User: The target is a DUF7344 domain-containing protein from Halobacteriales.

Target sequence: MSGDERGAGEFELLVREQESVTSVDDVLRRSDGCSVETIMDVLGHRRRRYVLYHLREHDTAVAESLADHIAERERDGSTVTPDPARRERLRTELLHTHLPKLDDAGAITFERTGEFVEYDASETLELFVELAARAEE

Starting nanobody, numbered sequentially: QVQLQESGGGLVQSGGSLRLSCAASRNLLDFFKMGWYRQAPGNQRELVASIYESGSIKYVDSVKGRFTISRDIAENTVYLQMNSLNPEDTAVYYCKGIRIVGSDTEDYWGKGTQVTVSS

Modelled complex:
């Protein structure tokens, strides 16, 4: 289940206790207004997916830590030390492109003061984020 | 250690009012964000209202005009004034505080306080 292994997962399990096994049909039946267009726009870029994968487990982050996590994920097992300039370009891209787009779509709340991000995905979107995460394992 | 303690919940009739309080064990300005969340049975926990360190405030649409978040920095307390309550507002209400520490965030949750609105 989303965010379930550790601190955030403990609260997530409490919040979703009746749904410890939540079926796809039950989520879709509840309809939360999340359109297919929103889902495809949100998930259409790998860096937006990586942001959402991190946030579903950790709930909140700042842009610097997101850039670090994305840079690590894009290394794909390489032992080369991450380039600090690349991380700064990633952070800038997040701040100006991906985080605003995720915020406009309602997937996150983005507060530019503090460069702060909080996960805000609907049940429907979260289901697709989880499926995408599994497909990219 | 950071602690958040909610109070002020209870049973109230439709159309009534309640004020929730969240007492923090440290200076409110140490939190980048303080917020109220709620969870009704069978639903996800949802944001209700937030107040940022800057004083910026956000509300979910369903409570705009009826609920007011505020804070008393001297008392380290955040409030949620809830007016014109209806049965759909019935939920456990949680206080959440978020700190930014270096390049990390730390989330703190209260234990929740029940609000029940009878018709």

Every structure and binding verdict here comes from computation rather than experiment.

The first candidate is E53R, in CDR2, where the binder's Glu53 has no steady target contact. Would dropping it mean missing a better predicted binder?

Model: No, drop it; predicted binding declines. Arg53 finds no steady partner either, and the pose shifts. CDR2 gains contacts with the target's Thr109 and Glu111, but binder Tyr37 loses its hydrogen bond to target Glu118, and binder Ser103 leaves target Glu64. Those losses may outweigh the gains.

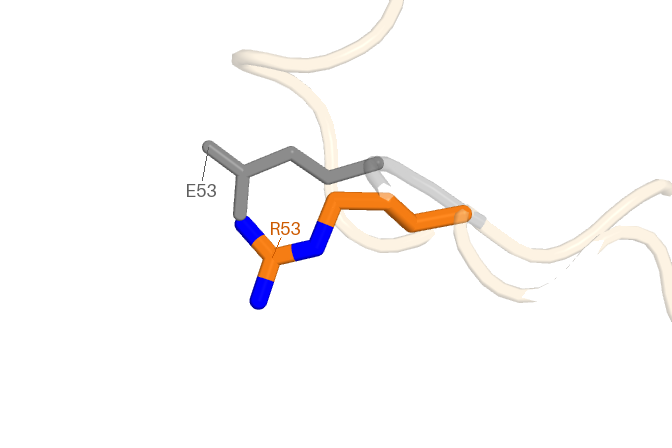
E53R, with the old side chain gray and the new one orange; target residues, blue in these close-ups, are too distant to appear here. Here and below, any dashes link polar atoms that lie close in one sampled model; some don't hold up in repeat predictions, and the text doesn't count them.

User: Estimate the effect of K33A/D107T. In CDR1, Lys33 forms a salt bridge with target Glu118. In CDR3, Asp107 hydrogen-bonds to target Thr60 and lies near target Asp59.

Model: Predicted binding improves, making this the reference. Ala33 has no steady contact, and Thr107 only grazes Asp59 and Thr60. Relieving repulsion between the aspartates may more than repay the lost bonds, though neither mutation can be credited separately.

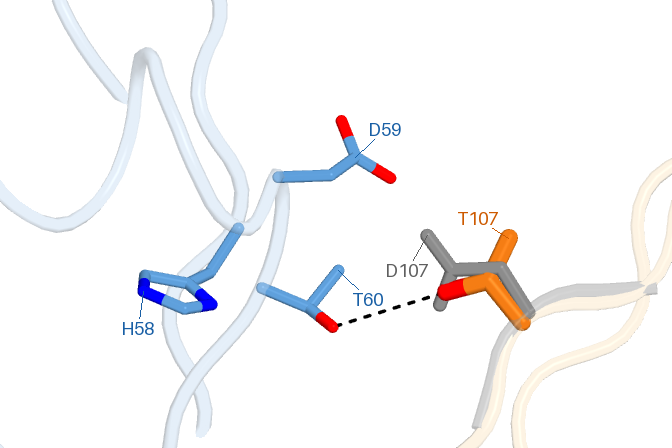
D107T with the target's His58, Asp59 and Thr60.

User: Does Y52W reduce predicted binding? Tyr52, in CDR2, packs against the target's Glu111 and Phe116.

Model: Yes, it does. Trp52 keeps both contacts, but binder Lys58 comes away from target Thr109. The larger ring may disturb how the rest of CDR2 sits.

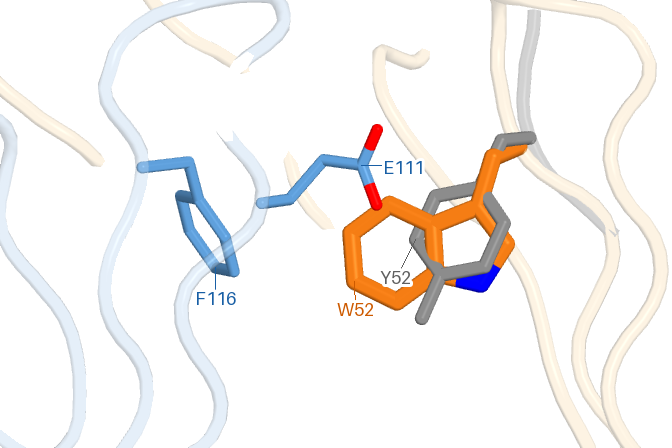
Y52W with target Glu111 and Phe116, the old binder overlaid on the new pose.

User: Phe32, in CDR1, rests on target Glu111, Gly114 and Phe116. If I set F32L aside, do I miss a better predicted binder?

Model: No, binding is expected to weaken. Leu32 retains only Phe116. Binder Tyr52 gains packing on target Thr109 and a hydrogen bond to Glu118, and binder Lys58 forms a salt bridge with target Asp120. With such mixed changes, the contacts don't settle why it does worse.

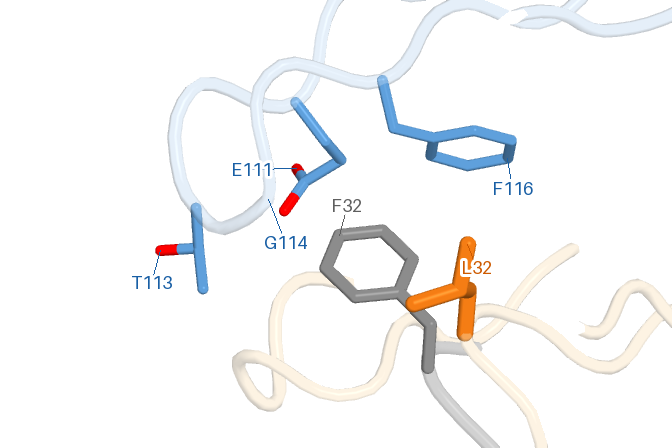
F32L with target Glu111, Thr113, Gly114 and Phe116.

User: What is your estimate for I100V? Ile100, in CDR3, packs against target Val62 and Phe116.

Model: It is predicted to impair binding severely. Val100 holds Val62 but loses Phe116. Being a carbon shorter, it probably covers this hydrophobic patch less well. New contacts from binder Lys58 to target Asp120 and binder Ile98 to target Thr60 don't compensate.

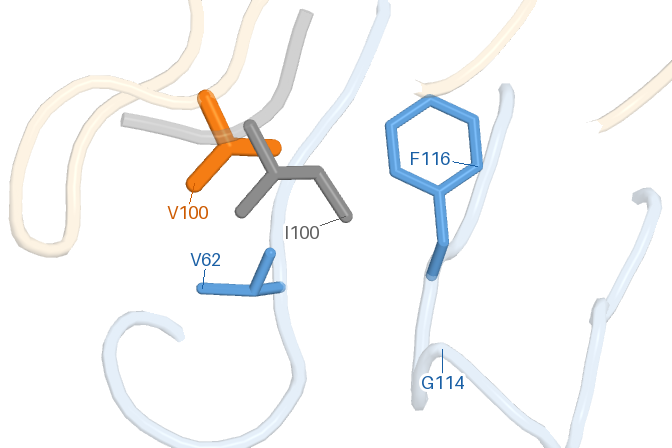
I100V with target Val62, Gly114 and Phe116.

User: Does Y52K, replacing the ring that lies against target Glu111 and Phe116, lower predicted binding?

Model: Yes, sharply. Lys52 touches Glu111 without forming a salt bridge and loses Phe116, while binder Lys58 again leaves target Thr109. Together with the tryptophan result, this suggests the site suits an aromatic ring of tyrosine's size.

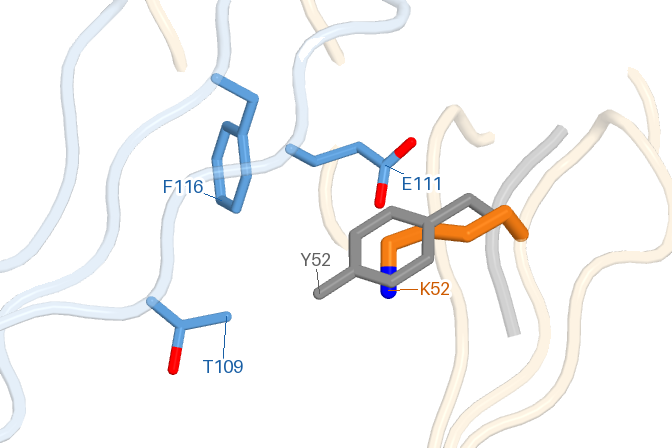
Y52K with target Thr109, Glu111 and Phe116.

User: I'm tempted to skip S56N, where CDR2's Ser56 just brushes target Glu111. Would I be passing up a predicted gain?

Model: No, modelled binding is about the same, so the reference stands. Asn56 adds a hydrogen bond to Glu111, which may be worth little more than the bonds to water it replaces.

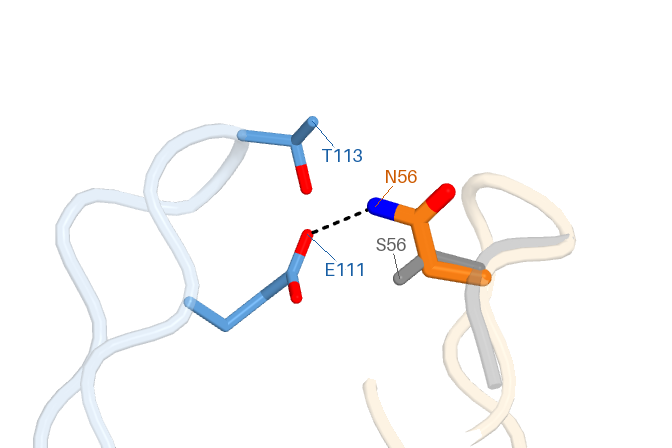
S56N with target Glu111 and Thr113.

User: Estimate whether K58N improves, impairs or maintains binding. Lys58, in CDR2, packs on target Thr109.

Model: The prediction is a large loss, although Asn58 still packs on Thr109 and adds a hydrogen bond to it. The direct contacts don't explain this. Lysine's length and positive charge may matter near target Asp120, which it reaches in some other candidates.

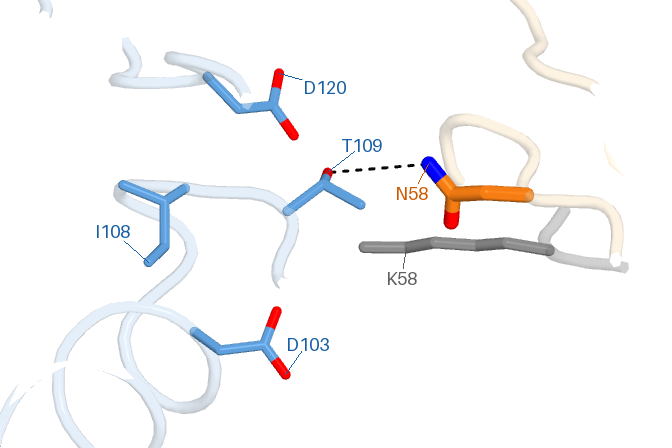
K58N with target Asp103, Ile108, Thr109 and Asp120.

User: Is F32V predicted to reduce binding? It replaces the phenylalanine touching target Glu111, Gly114 and Phe116.

Model: No, predicted binding increases, and this becomes the reference. Val32 packs on Phe116, which binder Ala33 now reaches too. Binder Tyr52 gains packing on target Thr109 and a hydrogen bond to Glu118, while binder Thr105 loses its bond to target Thr60's backbone. Leucine brought the same Tyr52 gains yet did worse, so they aren't the whole explanation. Valine's compact shape may let CDR1 settle closer.

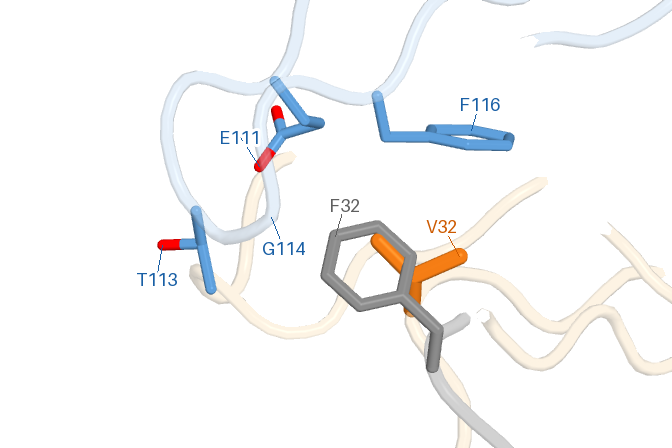
F32V with target Glu111, Thr113, Gly114 and Phe116.

User: Ser103, in CDR3, only skims target Val62, Glu64 and Ser65. Would discarding S103P cost me a better predicted binder?

Model: No, it is expected to bind about as well, and the reference stays. Pro103 lightly touches Val62 and Ser65, and binder Ala33 slips off target Phe116. Position 103 seems too peripheral for this change to matter much.

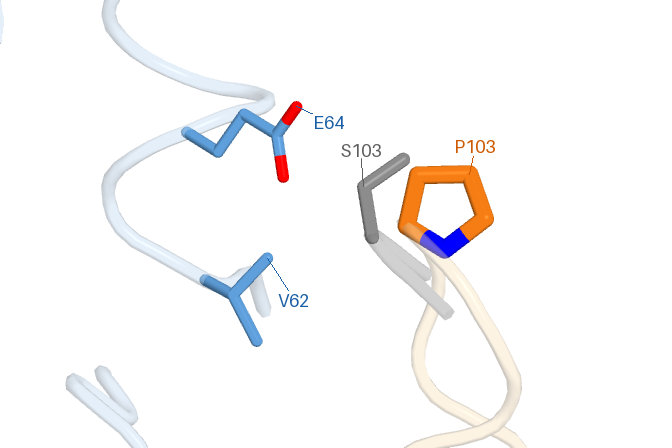
S103P with target Val62 and Glu64.

User: Estimate the effect of E53R on the present reference, where Glu53 makes faint contact with target Thr113.

Model: Predicted binding improves, giving a new reference. Arg53 hydrogen-bonds to Thr113 and packs against it, and binder Ser54 gains a backbone hydrogen bond to target Glu111. This mutation hurt the starting design, so the intervening changes probably position CDR2 where arginine can reach a partner.

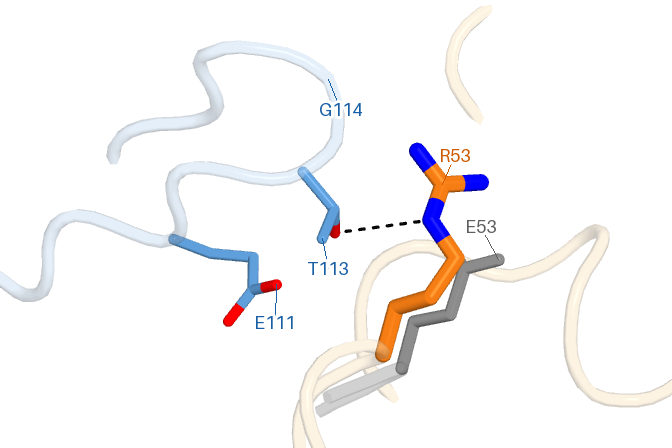
E53R with target Glu111, Thr113 and Gly114.

User: Does S54N/K96T weaken predicted binding? Ser54, in CDR2, hydrogen-bonds to target Glu111, including through the backbone. Lys96, in CDR3, forms salt bridges with target Asp59 and Glu118.

Model: Yes, greatly. Asn54 merely packs on Glu111, Thr96 has no steady contact, and binder Arg53 stops packing on target Thr113. Losing polar anchors in both loops is the likely cause, though this candidate can't apportion the blame.

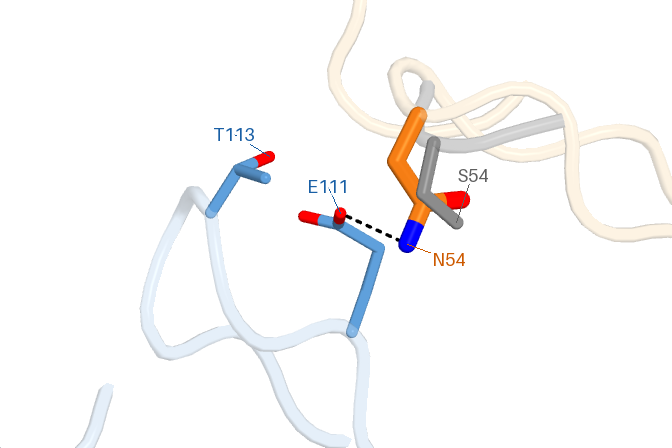
S54N with target Glu111 and Thr113.

User: K96H changes only the lysine bridging target Asp59 and Glu118. Would leaving it out forfeit a predicted improvement?

Model: No, computed binding falls. His96 hardly reaches Glu118, both salt bridges disappear, and binder Arg53 loses its hydrogen bond to target Thr113. Shorter and mostly neutral, histidine is probably a poor partner for these acidic residues.

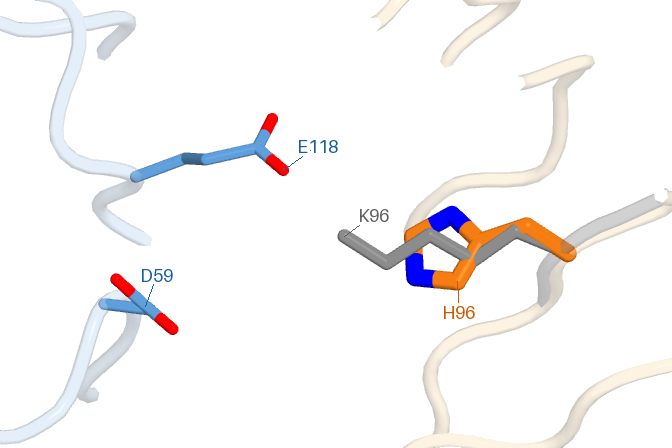
K96H with target Asp59 and Glu118.

User: How do you expect S54I to fare, changing only the serine that hydrogen-bonds to target Glu111?

Model: It likely impairs binding. Ile54 keeps the backbone bond and packs on target Glu111 and Thr113, but the side-chain bond is gone, as is binder Arg53's packing on Thr113. A small hydroxyl seems to suit this spot better than hydrophobic bulk.

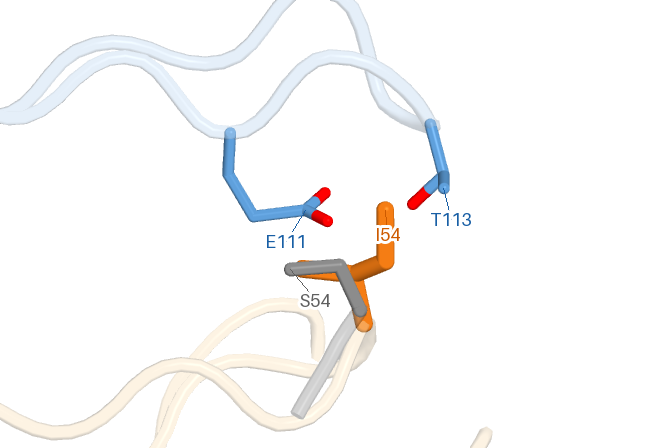
S54I with target Glu111 and Thr113.

User: Does V32L/T107D reduce predicted binding? In the reference, Val32 packs on target Glu111 and Phe116, while Thr107 has no steady contact.

Model: Yes, by a wide margin. Leu32 keeps only Phe116, and Asp107 puts a negative charge back beside target Asp59. Binder Arg53 loses its hold on target Thr113, and binder Ser54 its backbone bond to target Glu111. Both mutations may contribute: leucine was unfavorable earlier, and like charges repel.

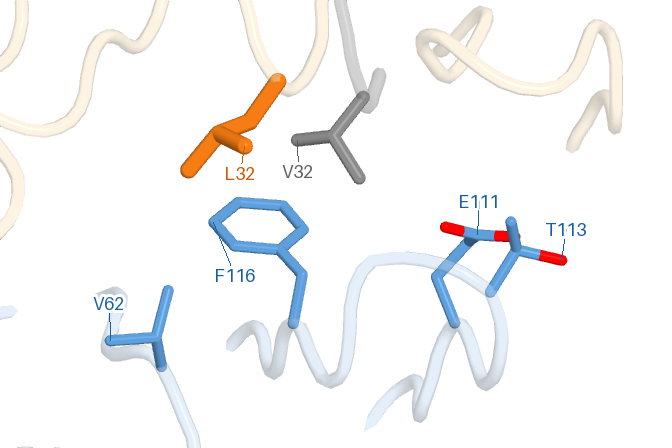
V32L with target Val62, Glu111, Thr113 and Phe116.

User: Which design is best overall, and what does this target want from a binder?

Model: The best carries F32V/K33A/E53R/D107T. It is predicted to bind far better than the start, with a confidently modelled interface.

Final sequence: QVQLQESGGGLVQSGGSLRLSCAASRNLLDFVAMGWYRQAPGNQRELVASIYRSGSIKYVDSVKGRFTISRDIAENTVYLQMNSLNPEDTAVYYCKGIRIVGSDTETYWGKGTQVTVSS

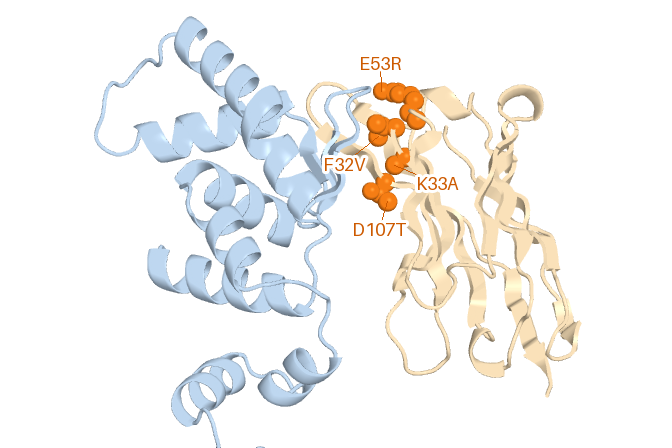
The final complex, with the target pale blue, the binder pale orange and side chains that differ from the start as orange spheres.

The predictions favor a hydrophobic cluster around the target's strand residues Phe116 and Val62. Binder Val32, Ala33, Tyr52, Ile98 and Thr105 pack on Phe116, while Ile100 covers Val62 and Gly114. Shape matters: valine is preferred to phenylalanine or leucine at 32, tyrosine to tryptophan or lysine at 52, and isoleucine to valine at 100.

Around that cluster, they favor long, positive side chains on the binder: Lys96 between target Asp59 and Glu118, Lys58 at Thr109 and Asp120, and, given the other mutations, Arg53 at Thr113. Binder hydroxyls add hydrogen bonds, from Ser54 to Glu111, Tyr52 to Glu118 and Thr105 to Thr60.

Binder positions 56 and 103 tolerate the changes tried. The predictions argue against shorter, neutral residues at 58 or 96, hydrophobic bulk at 54 and, judging from paired mutations only, an acidic residue at 107 beside the target's Asp59.